# Reading a minibinder's interface with toxin RelE3

The starting design is a helical minibinder of 67 residues that lays its first two helices against its target, the toxin RelE3. Every structure and binding outcome here comes from computation, and none has been measured.

Target sequence: MITCSYKKTFLKDLVNLPSVYRERIEKLVFEEIPEFDNIFGTLDIKKMRGYRDYYRIRVGKYRIGCKVESENRIIFYRVKSRDDIYKVFP

Starting design: SEEEKQEEGNILIRMARKFLKSAKKNGKDKKEVKEVILLILNVVSDIFGGEGLEIFREFMKLLREVD

Backbone model:
Amino acid sequence: MITCSYKKTFLKDLVNLPSVYRERIEKLVFEEIPEFDNIFGTLDIKKMRGYRDYYRIRVGKYRIGCKVESENRIIFYRVKSRDDIYKVFP
Amino acid sequence: SEEEKQEEGNILIRMARKFLKSAKKNGKDKKEVKEVILLILNVVSDIFGGEGLEIFREFMKLLREVD
């Protein structure tokens, strides 16, 4: 079980995604990730260079910027295209 | 524009309903569920600036459904 928290900015980003990706990412962060045993076992997730607690999750051409506070606690910060995520996150 | 606001509001209502359906199915803690729905409503409030009475009513219904 993973404790998930969401930043207001993450939800605003999600509203602006194309519907197919928005629905896919909604399912991922609201339904699937909360049911995982640990964050690092099943996601295409990588640590952001130069940061201790910040990661990005790859979903096709999109990236979810998140903070991992423990192996069972994640905070979703931003979701943008690959080209845009690093302009606003961390 | 008013069209963009309405569309964003509709997206946010659907997002909240999908979240609630999943949260009920998975037996999530009611306090955590309410917190997420209220966060989504906060985004709606930012977009509509207090003008979204119908959307606000829909969110109040969702909050009551948590129980």

On the binder's first helix, Met15 sits against target Leu14, Glu26 and Phe30, Phe19 meets target Phe30, and Lys18 forms a salt bridge with target Glu26. On its second helix, Leu39 and Val43 cover target Leu11, while Asp46 pairs with target Lys8 and Lys12.

Each round mutates the reference, meaning the best design so far, and is judged against it.

## Round 1: N26D and V43K

Is binding to the target enhanced by N26D with V43K?

Prediction: No, it is greatly diminished. Binder Val43 rests against target Lys8, Leu11 and Lys12, while binder Asn26 grazes target Glu31 and Glu35. The variant has no reliable pose. Each mutation puts a charge near like charges, so repulsion at either site could be responsible.

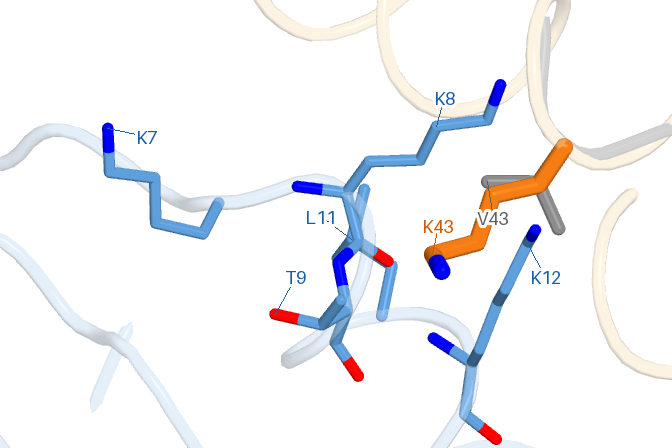
V43K overlaid on the reference pose, with the old side chain gray, the new one orange and target residues, including Lys8, Leu11 and Lys12, blue. These views use one predicted model apiece and draw its polar contacts as dashes; the description keeps to bonds found in a majority of the models.

## Round 2: E8Y, S22N and N42Y

How would E8Y, S22N and N42Y change the binder's engagement with the target?

Prediction: They weaken it sharply. In the reference, binder Glu8 touches target Val15, binder Ser22 touches target Glu31, and binder Asn42 hydrogen-bonds to target Lys8. The larger replacements may crowd the interface, but the variant's placement is uncertain and no single mutation can be blamed.

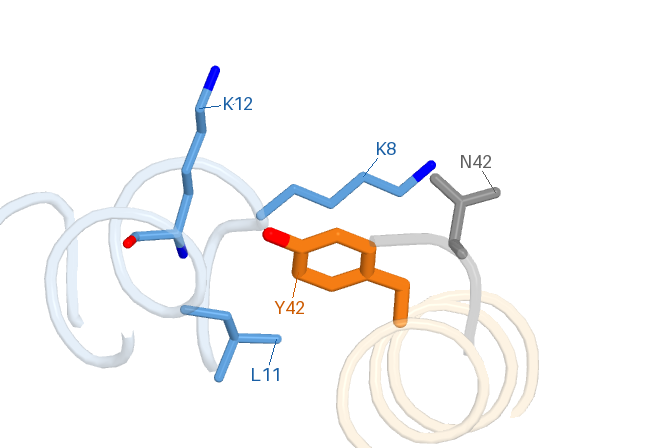
N42Y beside target Lys8, Leu11 and Lys12.

## Round 3: E7R and L39K

What are E7R and L39K likely to do to binding?

Prediction: They likely diminish it severely. Binder Glu7 has no lasting contact, whereas binder Leu39 nestles among target Tyr6, Lys8 and Leu11. No convincing complex emerges, and a positive charge in that partly hydrophobic spot is the likelier cause.

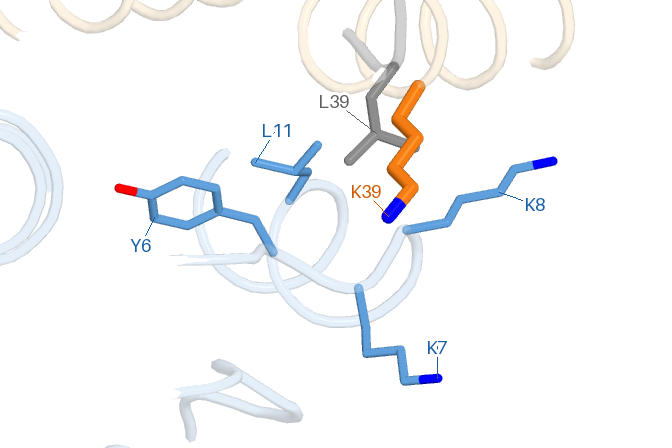
L39K with target Tyr6, Lys7, Lys8 and Leu11.

## Round 4: L39K and M60A

How does predicted affinity change with L39K and M60A?

Prediction: It falls. Binder Met60, on the third helix, makes no steady contact with the target. The pose is again unresolved, adding to the suspicion that lysine is a poor substitute for binder Leu39. The contacts do not explain why this loss is milder than the previous one.

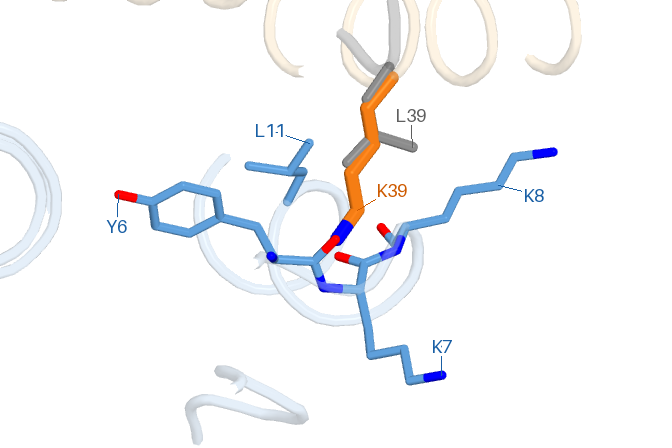
L39K overlaid on the reference pose near target Tyr6, Lys8 and Leu11.

## Round 5: V36I and L39E

Does the variant carrying V36I and L39E bind better?

Prediction: No, it binds far worse. Binder Val36 and Leu39 both lean on target Tyr6, and the variant cannot be placed with confidence. Position 39 may resist either charge, even with target Lys8 nearby, although the added bulk of binder Ile36 could contribute.

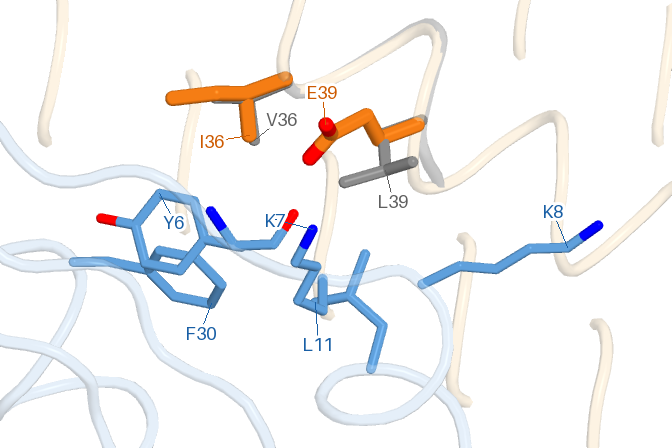
L39E and V36I overlaid on the reference pose near target Tyr6, Lys8, Leu11 and Phe30.

## Round 6: M15Q

How would M15Q alter engagement with the target?

Prediction: It weakens engagement. Binder Met15 fits among target Leu14, Glu26 and Phe30, and with glutamine there the pose becomes uncertain. Glutamine has a similar length but a polar tip, which suggests that this site needs a hydrophobic side chain.

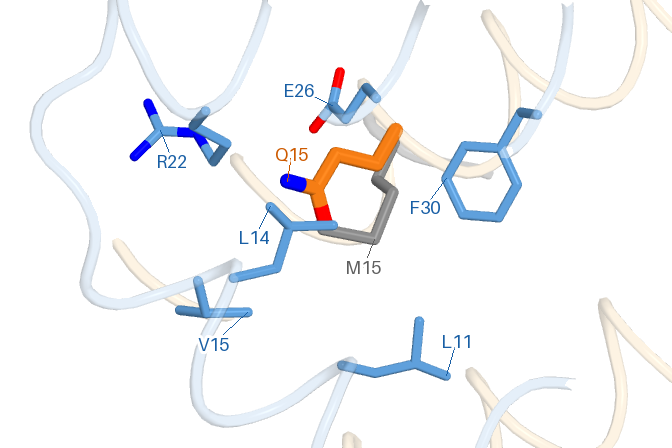
M15Q overlaid on the reference pose near target Leu14, Glu26 and Phe30.

## Round 7: L39T

What's L39T likely to do to binding?

Prediction: It likely enhances it greatly, and this variant replaces the starting design as the reference. Binder Thr39 keeps leucine's contacts with target Lys8 and Leu11 but lets go of target Tyr6. Elsewhere, binder Asn26 now reaches target Met1. A smaller, uncharged side chain may let the helices settle more comfortably, without the cost of burying a lysine or glutamate.

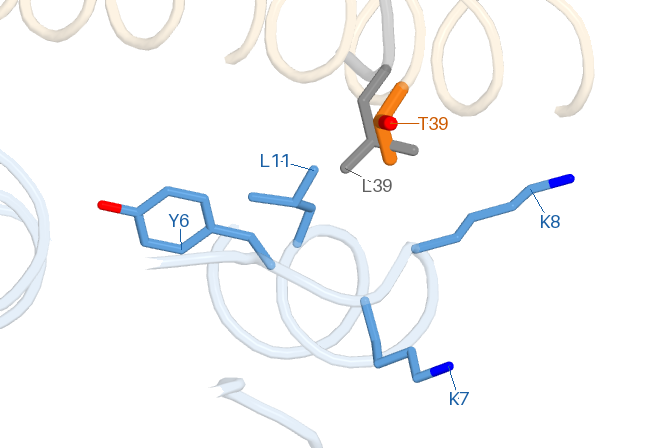
L39T with target Tyr6, Lys8 and Leu11.

## Round 8: M15L and K18R

What happens to predicted affinity with M15L and K18R?

Prediction: It falls steeply. Binder Met15 and Lys18 both contact target Glu26, the first by packing and the second through a salt bridge, and the variant yields no dependable pose. Arginine preserves the charge, so branched leucine may be the misfit where flexible methionine lies, but this round cannot separate them.

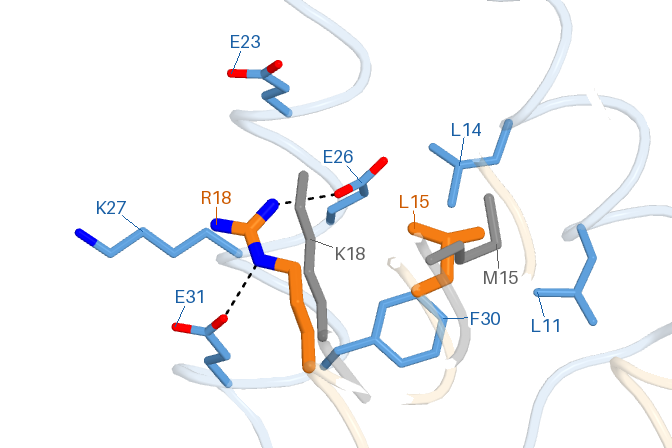
M15L and K18R with target Leu14, Glu26, Phe30 and Glu31.

## Round 9: M15K

Is binding enhanced by M15K?

Prediction: No, it is strongly diminished. Methionine's fit against target Leu14 and Phe30 gives way to an ill-defined complex. Lysine is also long and unbranched, so the trouble is probably its charge, which is costly to shield from water even with target Glu26 close by.

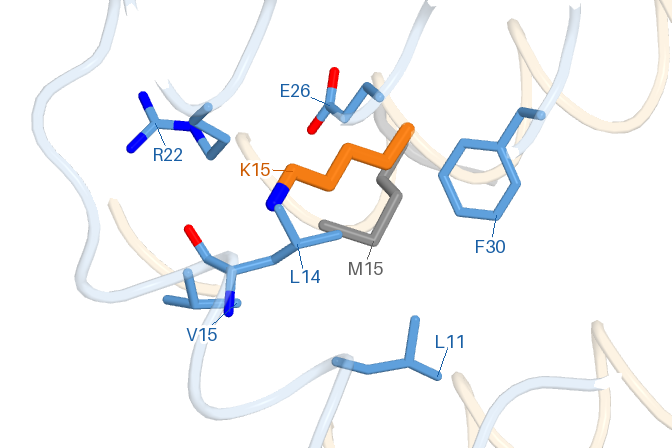
M15K overlaid on the reference pose near target Leu14, Arg22, Glu26 and Phe30.

## Round 10: M15W and I40W

How would M15W and I40W affect the binder's hold on the target?

Prediction: They loosen it drastically. In the reference, binder Met15 lies within the interface and binder Ile40 just brushes target Leu11. No trustworthy pose is found with the tryptophans. Their large, rigid rings may overfill either site, despite being hydrophobic.

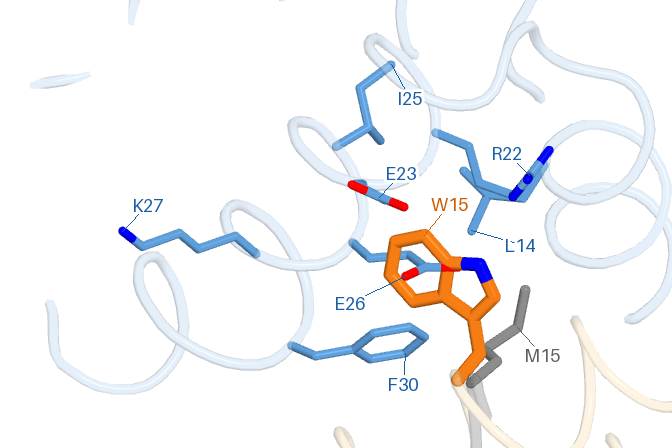
M15W overlaid on the reference pose near target Leu14, Glu26 and Phe30.

## Round 11: D46W

What is the likely effect of D46W on binding?

Prediction: It likely causes a large loss. Binder Asp46 forms salt bridges with target Lys8 and Lys12, which tryptophan cannot do, and the variant has no clear docking position. This lysine patch appears to need an acidic partner, though bulk may also matter.

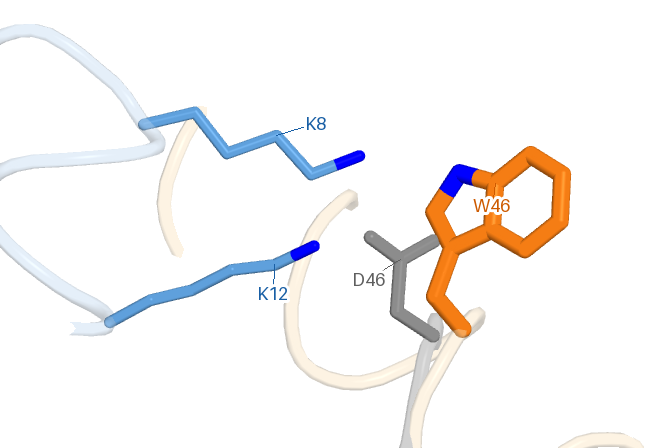
D46W overlaid on the reference pose beside target Lys8 and Lys12.

## Round 12: I40M and N42E

How does predicted affinity respond to I40M and N42E?

Prediction: It rises, and both mutations join L39T in the reference. Where isoleucine only skims target Leu11, binder Met40 packs against it and target Phe30. Binder Glu42 gives up asparagine's hydrogen bond to target Lys8 and touches that residue only lightly. Methionine's flexible reach plausibly fills a gap, and glutamate may add attraction to the nearby lysines, but neither is tested alone.

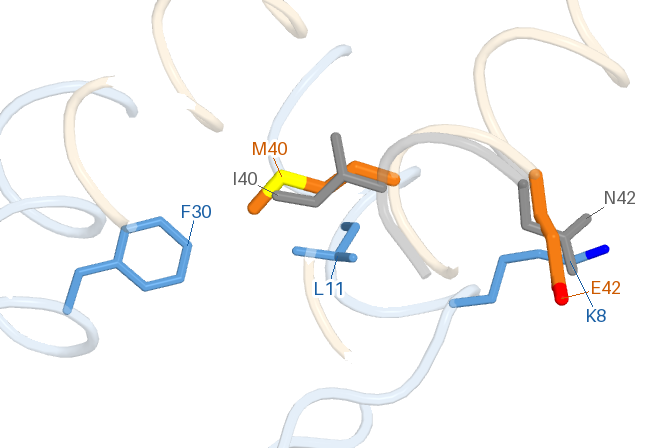
I40M and N42E with target Lys8, Leu11 and Phe30.

## Round 13: F19N

Does F19N enhance binding to the target?

Prediction: No, binding is much diminished. Binder Phe19 lies against target Tyr6 and Phe30, whereas asparagine holds no stable contact. The binder also shifts, parting its Ile11 from target Val15 and its Ser22 from target Glu31. The aromatic ring seems to anchor the first helix in a way a small amide cannot.

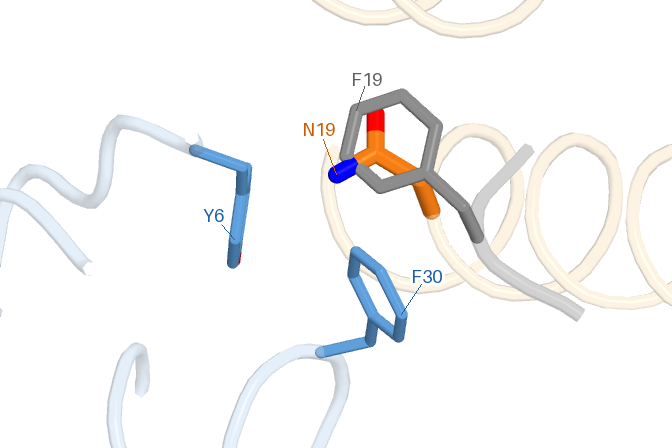
F19N with target Tyr6 and Phe30.

## Round 14: E8D

How would E8D change engagement with the target?

Prediction: It leaves engagement essentially unchanged, and the reference stays as it is. Binder Asp8 touches target Val15 just as glutamate does, suggesting that the length of an acidic side chain matters little here.

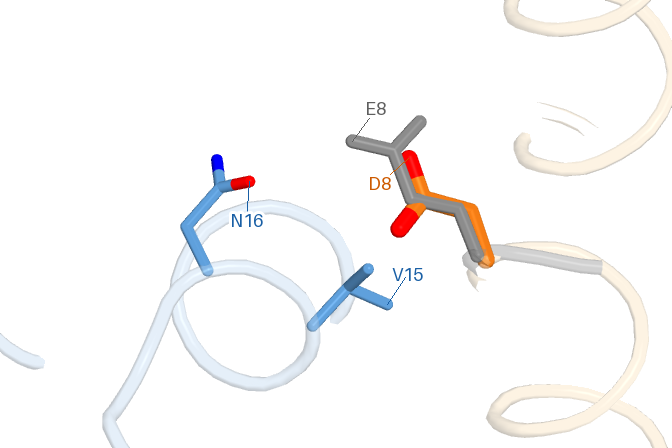
E8D beside target Val15 and Asn16.

## Round 15: E8K, K18R and G52N

What are E8K, K18R and G52N likely to do to binding?

Prediction: They likely enhance it, and all three enter the reference. Binder Lys8 stays on target Val15 and adds a hydrogen bond to target Asn16. Binder Arg18 retains the salt bridge to target Glu26, gains another to target Glu31 and rests along target Lys27. Binder Asn52, in a loop, has no steady contact, like the glycine before it, and binder Ile11 loses touch with target Val15.

Arginine's broad charged tip suits spanning neighboring glutamates, although the gain cannot be assigned to one mutation. Its presence here also points to M15L as the likelier problem in round 8.

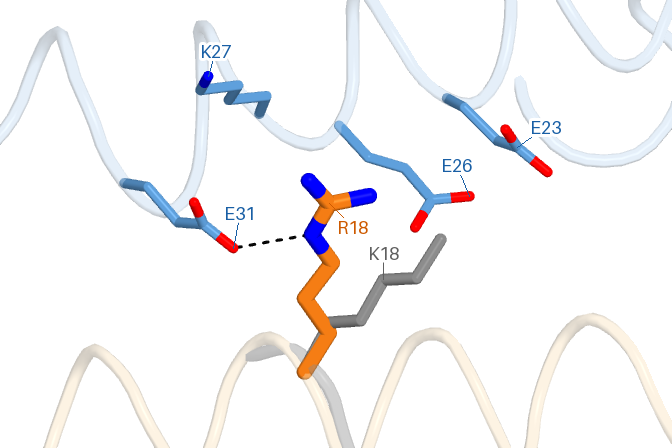
K18R with target Glu23, Glu26, Lys27 and Glu31.

## Round 16: R14E

What does R14E do to predicted affinity?

Prediction: Affinity holds about steady, and the mutation is not kept. Binder Arg14 forms a salt bridge with target Glu26 but also sits near the positive target Arg22. Glutamate makes no persistent contact, so losing an attraction and a repulsion together may roughly cancel out.

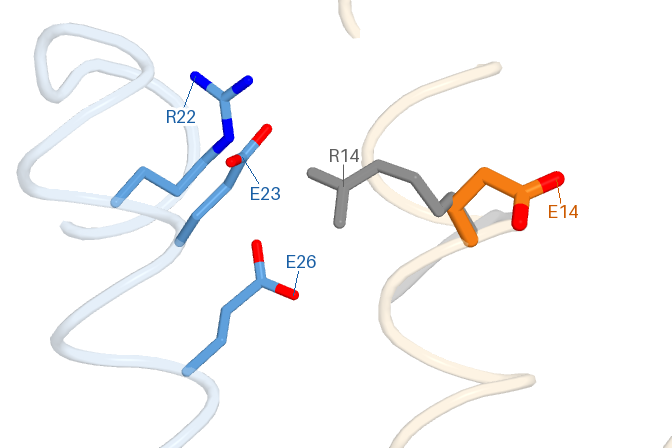
R14E with target Arg22, Glu23 and Glu26.

## What RelE3 wants from a binder

The best design of the series is the round 15 variant, carrying E8K, K18R, L39T, I40M, N42E and G52N. Its interface is modelled with confidence, and it is predicted to bind far better than the start.

Final design: SEEEKQEKGNILIRMARRFLKSAKKNGKDKKEVKEVILTMLEVVSDIFGGENLEIFREFMKLLREVD

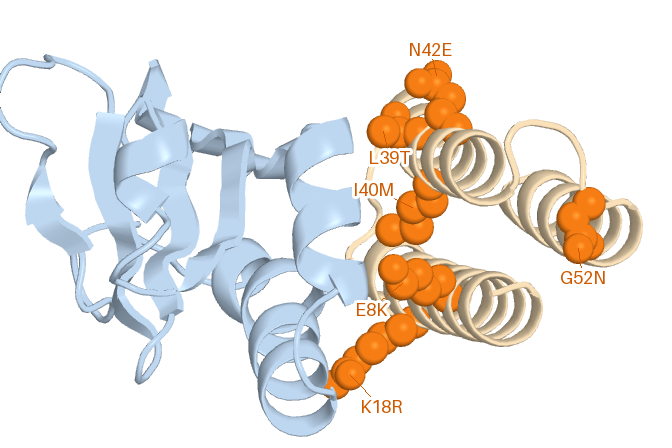
The whole final complex, with the target pale blue, the binder pale orange and the side chains that differ from the start as orange spheres.

The predictions favor a hydrophobic center of the right shape. Binder Met15, Phe19 and Met40 gather around target Phe30 and extend to target Leu14, Tyr6 and Leu11, respectively. Methionine at 15 and the aromatic ring at 19 have the support of single mutations, as does small, uncharged threonine at 39.

Around that center, they favor complementary charge: binder Asp46 facing target Lys8 and Lys12, and binder Arg18 facing target Glu26 and Glu31. The evidence for binder Arg18, Lys8, Met40 and Glu42 comes only from combined mutations. Binder positions 8 and 14 appear comparatively tolerant.

The predictions disfavor polar or charged side chains at binder position 15, a small polar one at 19, and tryptophan in place of the acid at 46. Less directly, they also argue against charge at 39, lysine at 43, leucine at 15, and tryptophans at 15 and 40 together.